Mutating a nanobody against an Ignisphaera lipoate-protein ligase

The starting design is a nanobody that sits against the strands, loops and an acidic helix of its target, a lipoate-protein ligase from Ignisphaera, or possibly one domain of it. All structures and outcomes here are computational predictions, untested by experiment. Residues are numbered sequentially along each chain, not by an antibody scheme.

Target: MAIQLERTIRARGGKTVTIYMKISNCRILDIAITGDFFSYPEDAIERLERALALCASIACIELAIDTISRSAHLLGVEWEELKQYLVDMFRLGCQ

Starting design: QVQLVESGGGVVQAGGSLRLSCAASGSLFGVRAMAWYRQAPGNVRRLVAAIMIRFGGTNYEDSVRGRFTISRDNAENTVSLQMNSLKPEDTAIYYCNVAKYASLSAPGGDSWGQGTQVTVSS

A model of the two together, with the target as the first chain:
């Protein structure tokens, strides 16, 4: 049974982040993260999305964030708050 | 390549409403969002509103949140911006474009239309 979640979140820096997550059997099947933040390099979130694909645990999500954040910078949203949004959504969809 | 044509601009008194339309032709392959930007005289072009292609989620600049509504007609490949409670500071040329990246603030399209002028008188 697949669950589709969508969250629009106001980051602490005043930017808006929209996260779409499709989960089945505690596994991420599809994910999109978009917002009016800045990203350097410009494809960092796309790389994060690919790393999150098929994640079936919180540890997988945390590793994906930690990996991408070592080589990328966001302005207007912090990596740690993005991680928490993703973990919260995963827990909700994994129930 | 996506080609974009804006329409619907005009002159309106403060408190009034306008509806902008953007017709897209060509392929939306690789496009994350369709978005409206605006440029007031002497300023840079800034994001106003965006709608995501895949799931329909929306994003709004703070100054327009609650007053503007972006919507998309998938069958017609058109995007509309309903602008209510217009203020003189909304006066600008409004442009439609596509976004290729998750960061909507860095416009991804390399071609811009002519834009459509919105003038809000006090």
């Amino acid at each position: 049974m697949a669950i589709q979640l969508e969250r629009t979140i106001r980051a602490r820096g005043g930017k808006t982040v929209t996260i779409y997550m499709k989960i089945s059997n505690c596994r991420i099947l599809d994910i999109a993260i978009t917002g009016d933040f800045f990203s350097y390099p410009e494809d960092a979130i796309e790389r994060l999305e690919r790393a999150l694909a098929l994640c079936a645990s919180i540890a997988c999500i945390e590793l994906a964030i930690d990996t991408i954040s070592r080589s990328a910078h966001l302005l207007g949203v912090e990596w740690e708050e993005l991680k928490q949004y993703l973990v919260d959504m995963f827990r909700l969809g994994c129930q | 390549q996506v080609q974009l044509v804006e329409s619907g601009g005009g002159v309106v008194q403060a408190g009034g409403s306008l509806r902008l339309s953007c017709a897209a032709s060509g392929s939306l392959f690789g496009v994350r969002a369709m978005a409206w930007y605006r440029q007031a005289p002497g300023n840079v072009r800034r994001l106003v509103a965006a709608i995501m292609i895949r799931f329909g989620g929306t994003n709004y600049e703070d100054s327009v949140r609650g007053r503007f509504t972006i919507s998309r007609d998938n069958a017609e490949n058109t995007v509309s911006l309903q602008m209510n409670s217009l203020k003189p500071e909304d006066t600008a040329i409004y442009y439609c474009n596509v976004a290729k990246y998750a960061s909507l603030s860095a416009p991804g399209g390399d071609s811009w239309g002519q834009g459509t002028q919105v003038t809000v008188s006090s």

In CDR1, Arg32 forms salt bridges with the target's helical Glu46 and Glu49 and hydrogen-bonds to its Thr34 and Ile33 backbone. In CDR2, Met52, Arg54, Phe55 and Asn59 lie over the target's strands, while framework Asp62 and Arg65 sit near its Arg10. CDR3 runs from Tyr101 to Ser105, with Ala102 and Leu104 pairing backbone to backbone with the target's Gly35. Each new design is compared with the working design, the best so far.

For this binder, F55N+N59D is predicted to hinder binding severely. Phe55 had rested on the target's Tyr20 and Ala32, and Asn59 had hydrogen-bonded to its Thr16 backbone. No reliable pose emerges, but lost aromatic packing or a new negative charge near the target's Asp36 could be responsible.

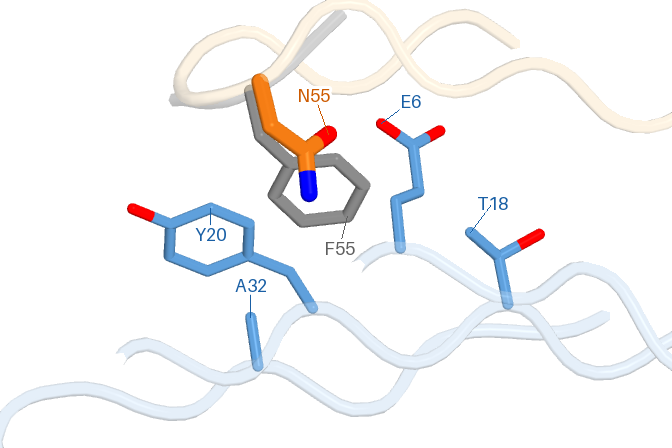
F55N overlaid on the earlier pose, with the old side chain gray, the new one orange and the target's Glu6, Thr18, Tyr20 and Ala32 blue. Each close-up shows one of several predicted models, with close polar atoms joined by dashes; the text goes by what most predictions agree on, which may be fewer bonds.

If F55Y+Y101F+A102I is engineered into this binder, the target is expected to find it a far looser partner. The binder's placement becomes uncertain. The aromatic swaps only add or remove a hydroxyl, while isoleucine may crowd the spot where Ala102 fits against the target's Gly35 and Ile45. Any of them could contribute.

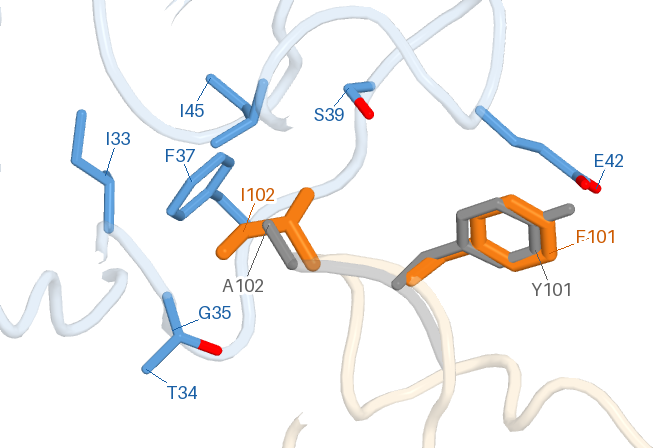
A102I and Y101F with the target's Gly35, Phe37, Glu42 and Ile45.

Introduced into this binder, R32N+Y101N+S105D is a large predicted setback, and no dependable pose results. Asparagine cannot replace Arg32's salt bridges or match Tyr101's broad contact with the target's Glu42 and Asp43. Asp105 also brings negative charge toward the target's Asp36, so the set plausibly clashes with this acidic surface.

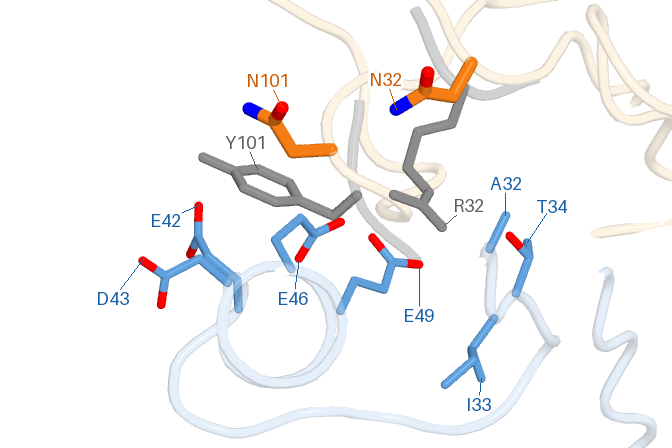
R32N and Y101N overlaid on the earlier pose, with the target's Glu42, Asp43, Glu46 and Glu49.

Against the working design, R54I+S105L computes as roughly flat for binding. In CDR2, Ile54 gives up the salt bridge to the target's Asp30. In CDR3, Leu105 loses serine's hydrogen bond to the target's Asp36 backbone but lies against Asp36 and Phe38. Added packing may offset the lost polar contacts, and the starting design is retained.

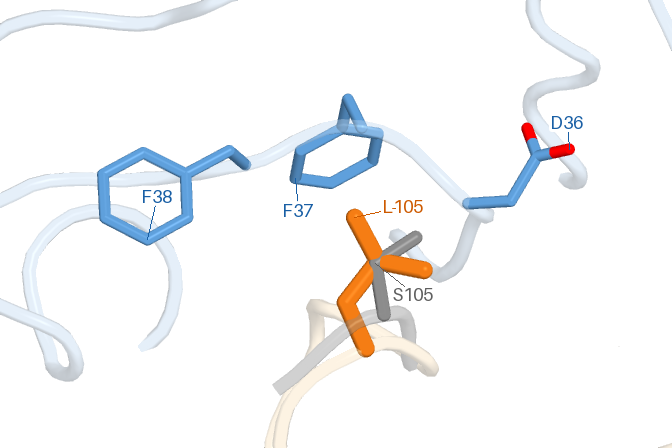
S105L with the target's Asp36, Phe37 and Phe38.

With F55I+Y101H+A102K, the binder is modelled as much looser than the working design. Isoleucine removes the ring that rested on the target's Tyr20, and histidine shrinks the one beside its Glu42. Lysine might suit the nearby acids, yet may be too long for Ala102's niche. Without a trustworthy pose, these remain guesses.

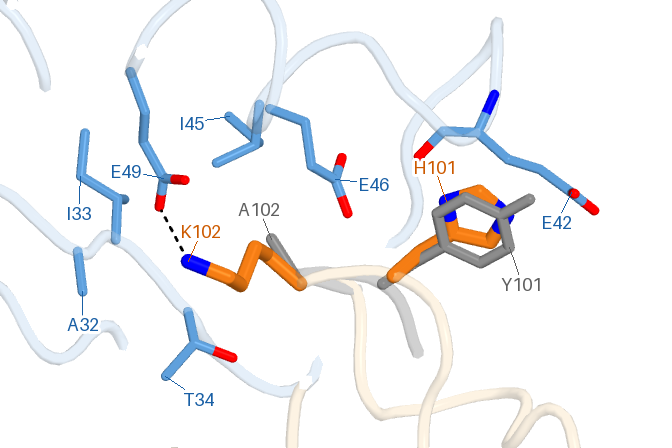
A102K and Y101H with the target's Glu42, Ile45, Glu46 and Glu49.

R32K+S105H is predicted to help binding. Lys32 keeps the salt bridges to the target's Glu46 and Glu49 and the bond to its Ile33 backbone, and now packs on Thr34 instead of hydrogen-bonding to it. His105 preserves serine's contacts while adding packing on the target's Asp36. The binder's Tyr101 and Ala102 also gain contacts, though Ser103 loses some. A snugger fit with the charge pairing intact may explain the gain, and this becomes the working design.

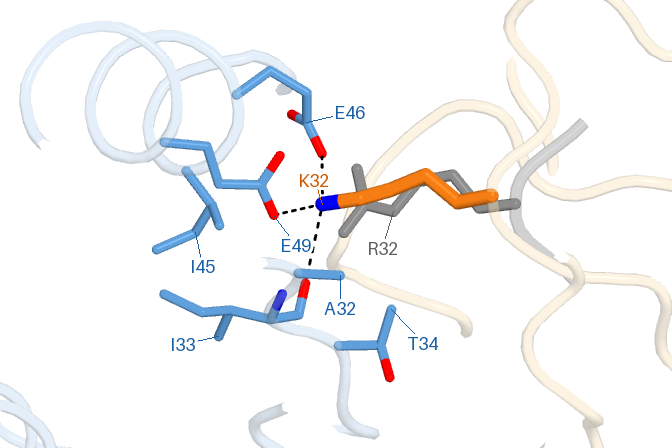
R32K with the target's Ile33, Thr34, Glu46 and Glu49.

Given F29S+A106K+G109E, the target is expected to find the binder a tighter partner. None of these positions had a lasting target contact, and Ser29 in CDR1 and Glu109 in CDR3 still have none. Lys106, however, reaches the target's loop residue Glu42 and forms a salt bridge. That is the most visible explanation, though it is not tested alone. All three mutations carry forward.

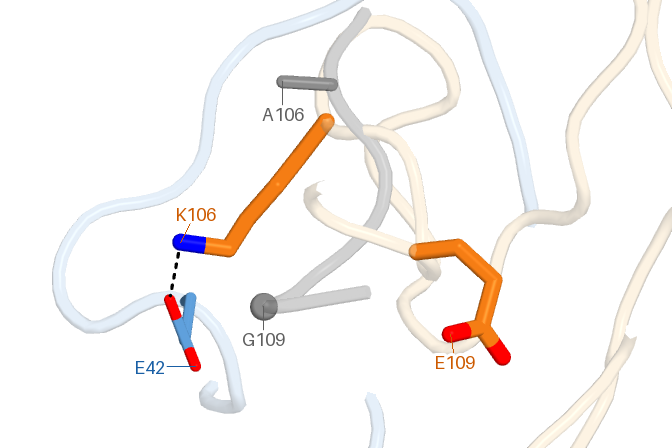
A106K and G109E with the target's Glu42.

F55Y+N59H+L104K is a major setback for predicted binding and leaves the pose unresolved. Phe55 had covered the target's Glu6, Thr18 and Tyr20, and Asn59 had held its Thr16. Leu104 had lain on the target's Thr34 and Gly35, where a charged lysine might be costly to shield from water.

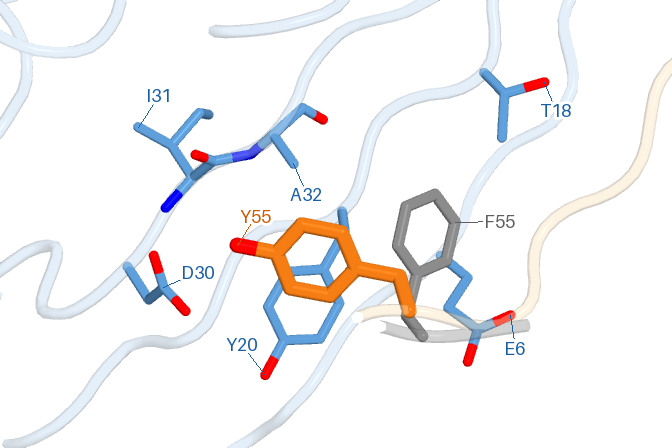
F55Y overlaid on the earlier pose, with the target's Glu6, Thr18 and Tyr20.

The computed outcome for Y101F+S103L+L104E is strongly negative, with no credible pose. Phenylalanine lacks the hydroxyl with which Tyr101 could hydrogen-bond to the target's Glu42, and leucine's side chain cannot replace Ser103's bond to its Phe37 backbone. Glu104 also puts an acid near an already acidic surface.

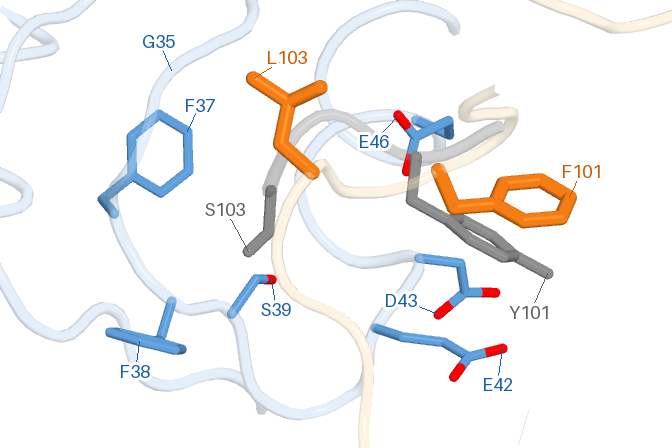
Y101F and S103L overlaid on the earlier pose, with the target's Phe37, Glu42, Asp43 and Glu46.

Evaluating R54A+N59F+L104N gives a binder predicted to be far looser, and its position is unclear. The side chains that bonded to the target's Asp30 and Thr16 are gone, as is the leucine against its Thr34. Since position 54 lost its salt bridge earlier without a net penalty, that loss alone may not explain the result.

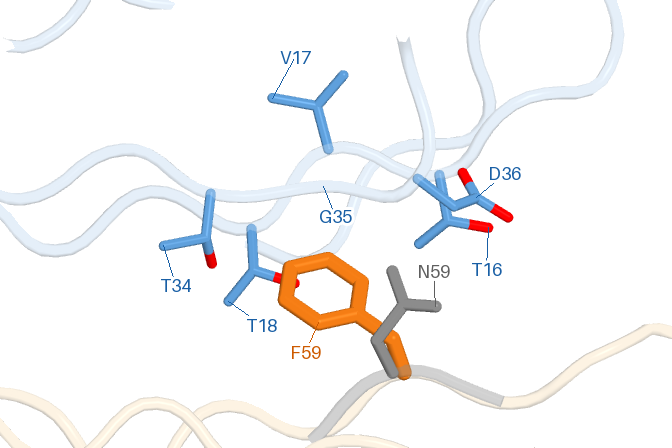
N59F overlaid on the earlier pose, with the target's Thr16, Thr18 and Asp36.

For this binder, M52I+A99I+S103N helps predicted binding. Met52 had touched the target's Thr18 and Thr34, whereas Ile52 rests on its Tyr20. Asn103 keeps the hydrogen bond to the target's Phe37 backbone and adds packing on Asp36, while position 99 in CDR3 still makes no steady contact. The binder's Phe55 leaves the target's Glu6 and spreads onto Met21, Asp30 and Ile31, as Arg54 loses some packing. Better seating on the strands may be the benefit, and the set joins the working design.

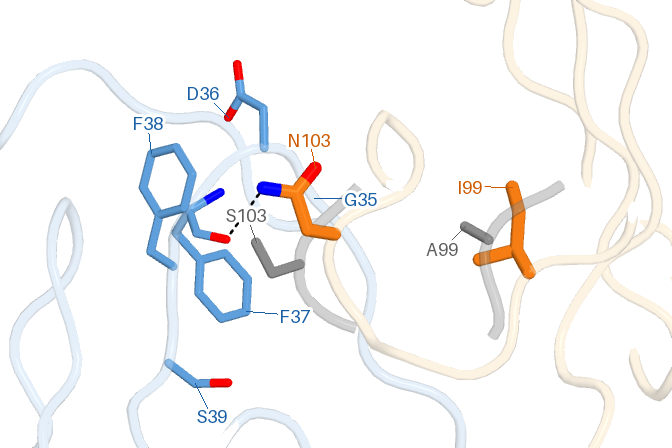
S103N and A99I with the target's Gly35, Asp36, Phe37 and Phe38.

If K32R+Y101R+A102S is introduced, the target is expected to find the binder a looser partner. Arg32 keeps both salt bridges but loses the bond to the target's Ile33 backbone. Arg101 touches only the target's Asp43, where tyrosine also covered Glu42 and Glu46, and Ser102 loses contact with its Phe37. Extra positive charge apparently does not make up for a poorer fit.

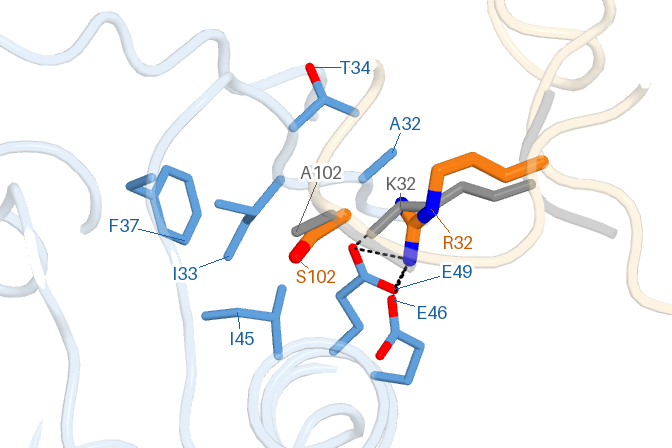
A102S and K32R with the target's Ile33, Phe37, Ile45, Glu46 and Glu49.

Introducing I52V+G57L+L104V is a large setback for computed binding. In CDR2, the shorter Val52 only grazes the target's Tyr20, Leu57 now presses on that ring, and Phe55 loses the target's Met21. Val104 retains leucine's contacts with the target's Thr34 and Gly35. These modest shifts do not explain so large a drop.

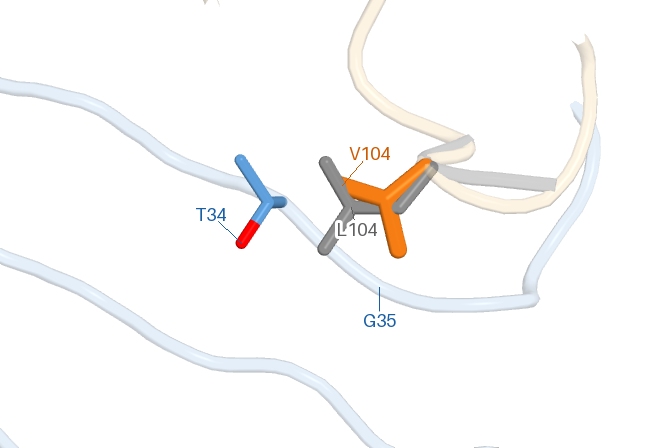
L104V with the target's Thr34 and Gly35.

Against the working design, Y101G+H105N+K106E computes as sharply negative for binding. Gly101 has no side chain to cover the target's Glu42, Asp43 and Glu46, and Asn105 hardly reaches its Asp36. Glu106 loses the salt bridge and now carries the same charge as the target's Glu42. CDR3 seems to lose much of its hold on these loops.

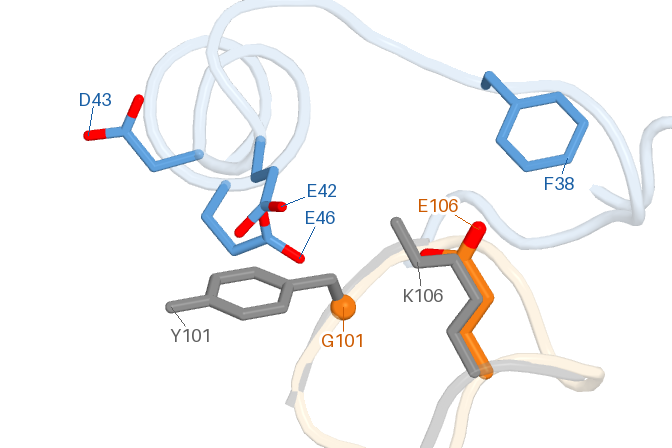
Y101G and K106E with the target's Phe38, Glu42, Asp43 and Glu46.

G57D+Y101F yields a binder predicted to be much looser than the working design, with no settled pose. Gly57 had only brushed the target's Tyr20, and aspartate adds bulk and charge there while restricting the backbone. Phe101 keeps a ring but offers no hydroxyl to the target's acids. Either change could be the cause.

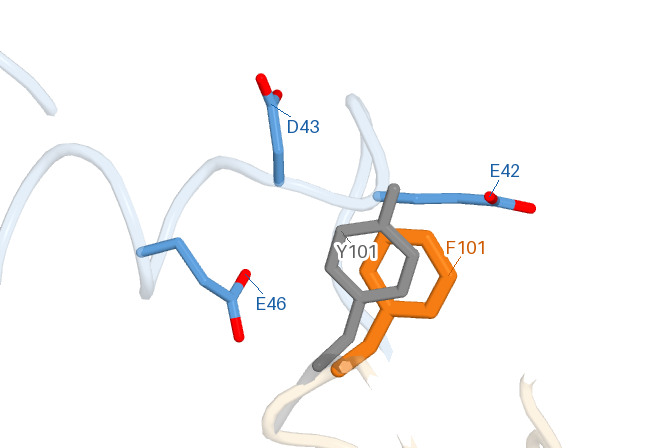
Y101F with the target's Glu42, Asp43 and Glu46.

Y101G+N103G is predicted to hinder binding greatly. Gly101 again loses the packing on the target's acidic residues, and Gly103 loses both the hydrogen bond to its Phe37 backbone and the packing on Asp36. The glycines may also make CDR3 more flexible and costlier to order.

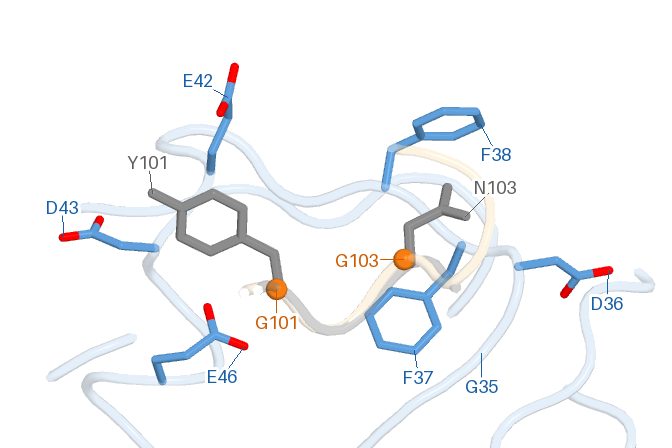
N103G and Y101G with the target's Asp36, Phe37, Glu42, Asp43 and Glu46.

With R54H+N103V+L104P, the target is expected to find the binder a far looser partner, and no convincing pose appears. Histidine is a poor substitute in the salt bridge to the target's Asp30, and valine's side chain cannot hydrogen-bond to its Phe37. Proline lacks a backbone NH and may disrupt position 104's pairing with the target's Gly35.

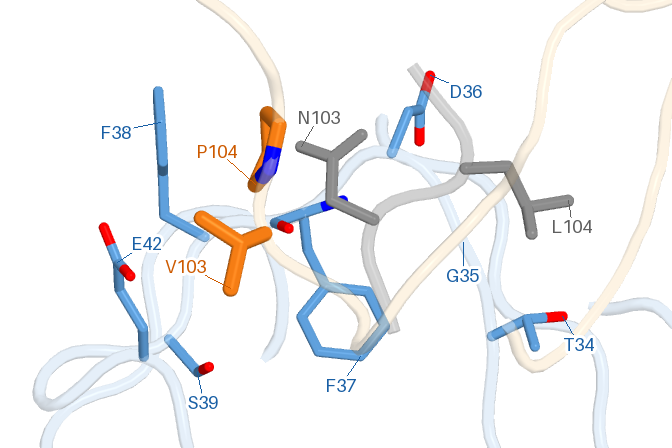
N103V and L104P with the target's Thr34, Gly35, Asp36 and Phe37.

The best design overall carries F29S+R32K+M52I+A99I+S103N+S105H+A106K+G109E. It is predicted to bind far better than the start, and its interface is modelled with confidence.

Final design: QVQLVESGGGVVQAGGSLRLSCAASGSLSGVKAMAWYRQAPGNVRRLVAAIIIRFGGTNYEDSVRGRFTISRDNAENTVSLQMNSLKPEDTAIYYCNVIKYANLHKPGEDSWGQGTQVTVSS

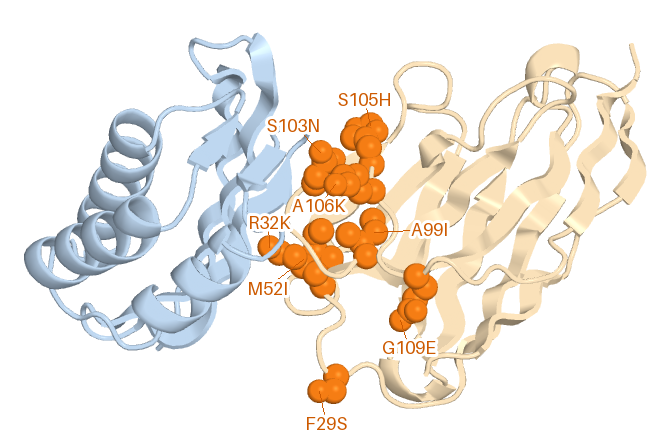
The final complex, with the target pale blue, the binder pale orange and side chains that differ from the start as orange spheres.

The predictions favor a binder that pairs its CDR3 backbone with the target's Gly35, with a small Ala102 and a hydrophobic Leu104 making those bonds. They favor positive charges placed against specific target acids: Lys32 at Glu46 and Glu49, Lys106 at Glu42 and, less critically, Arg54 at Asp30. The target's strands around Tyr20 suit the hydrophobic Ile52 and aromatic Phe55. Its acidic patch at Glu42, Asp43 and Glu46 suits Tyr101, and its Asp36 and Phe37 loop suits a hydrogen-bonding Asn103 beside a larger side chain such as His105.

The predictions argue against acids facing the target's acids, bulk at binder positions 57 and 102, and glycine or proline in the contacting stretch of CDR3. Every design that replaces Phe55, Tyr101, Ala102 or Leu104 fares worse, so these are the residues to keep, although the mutations always come in groups and no single one is proven responsible.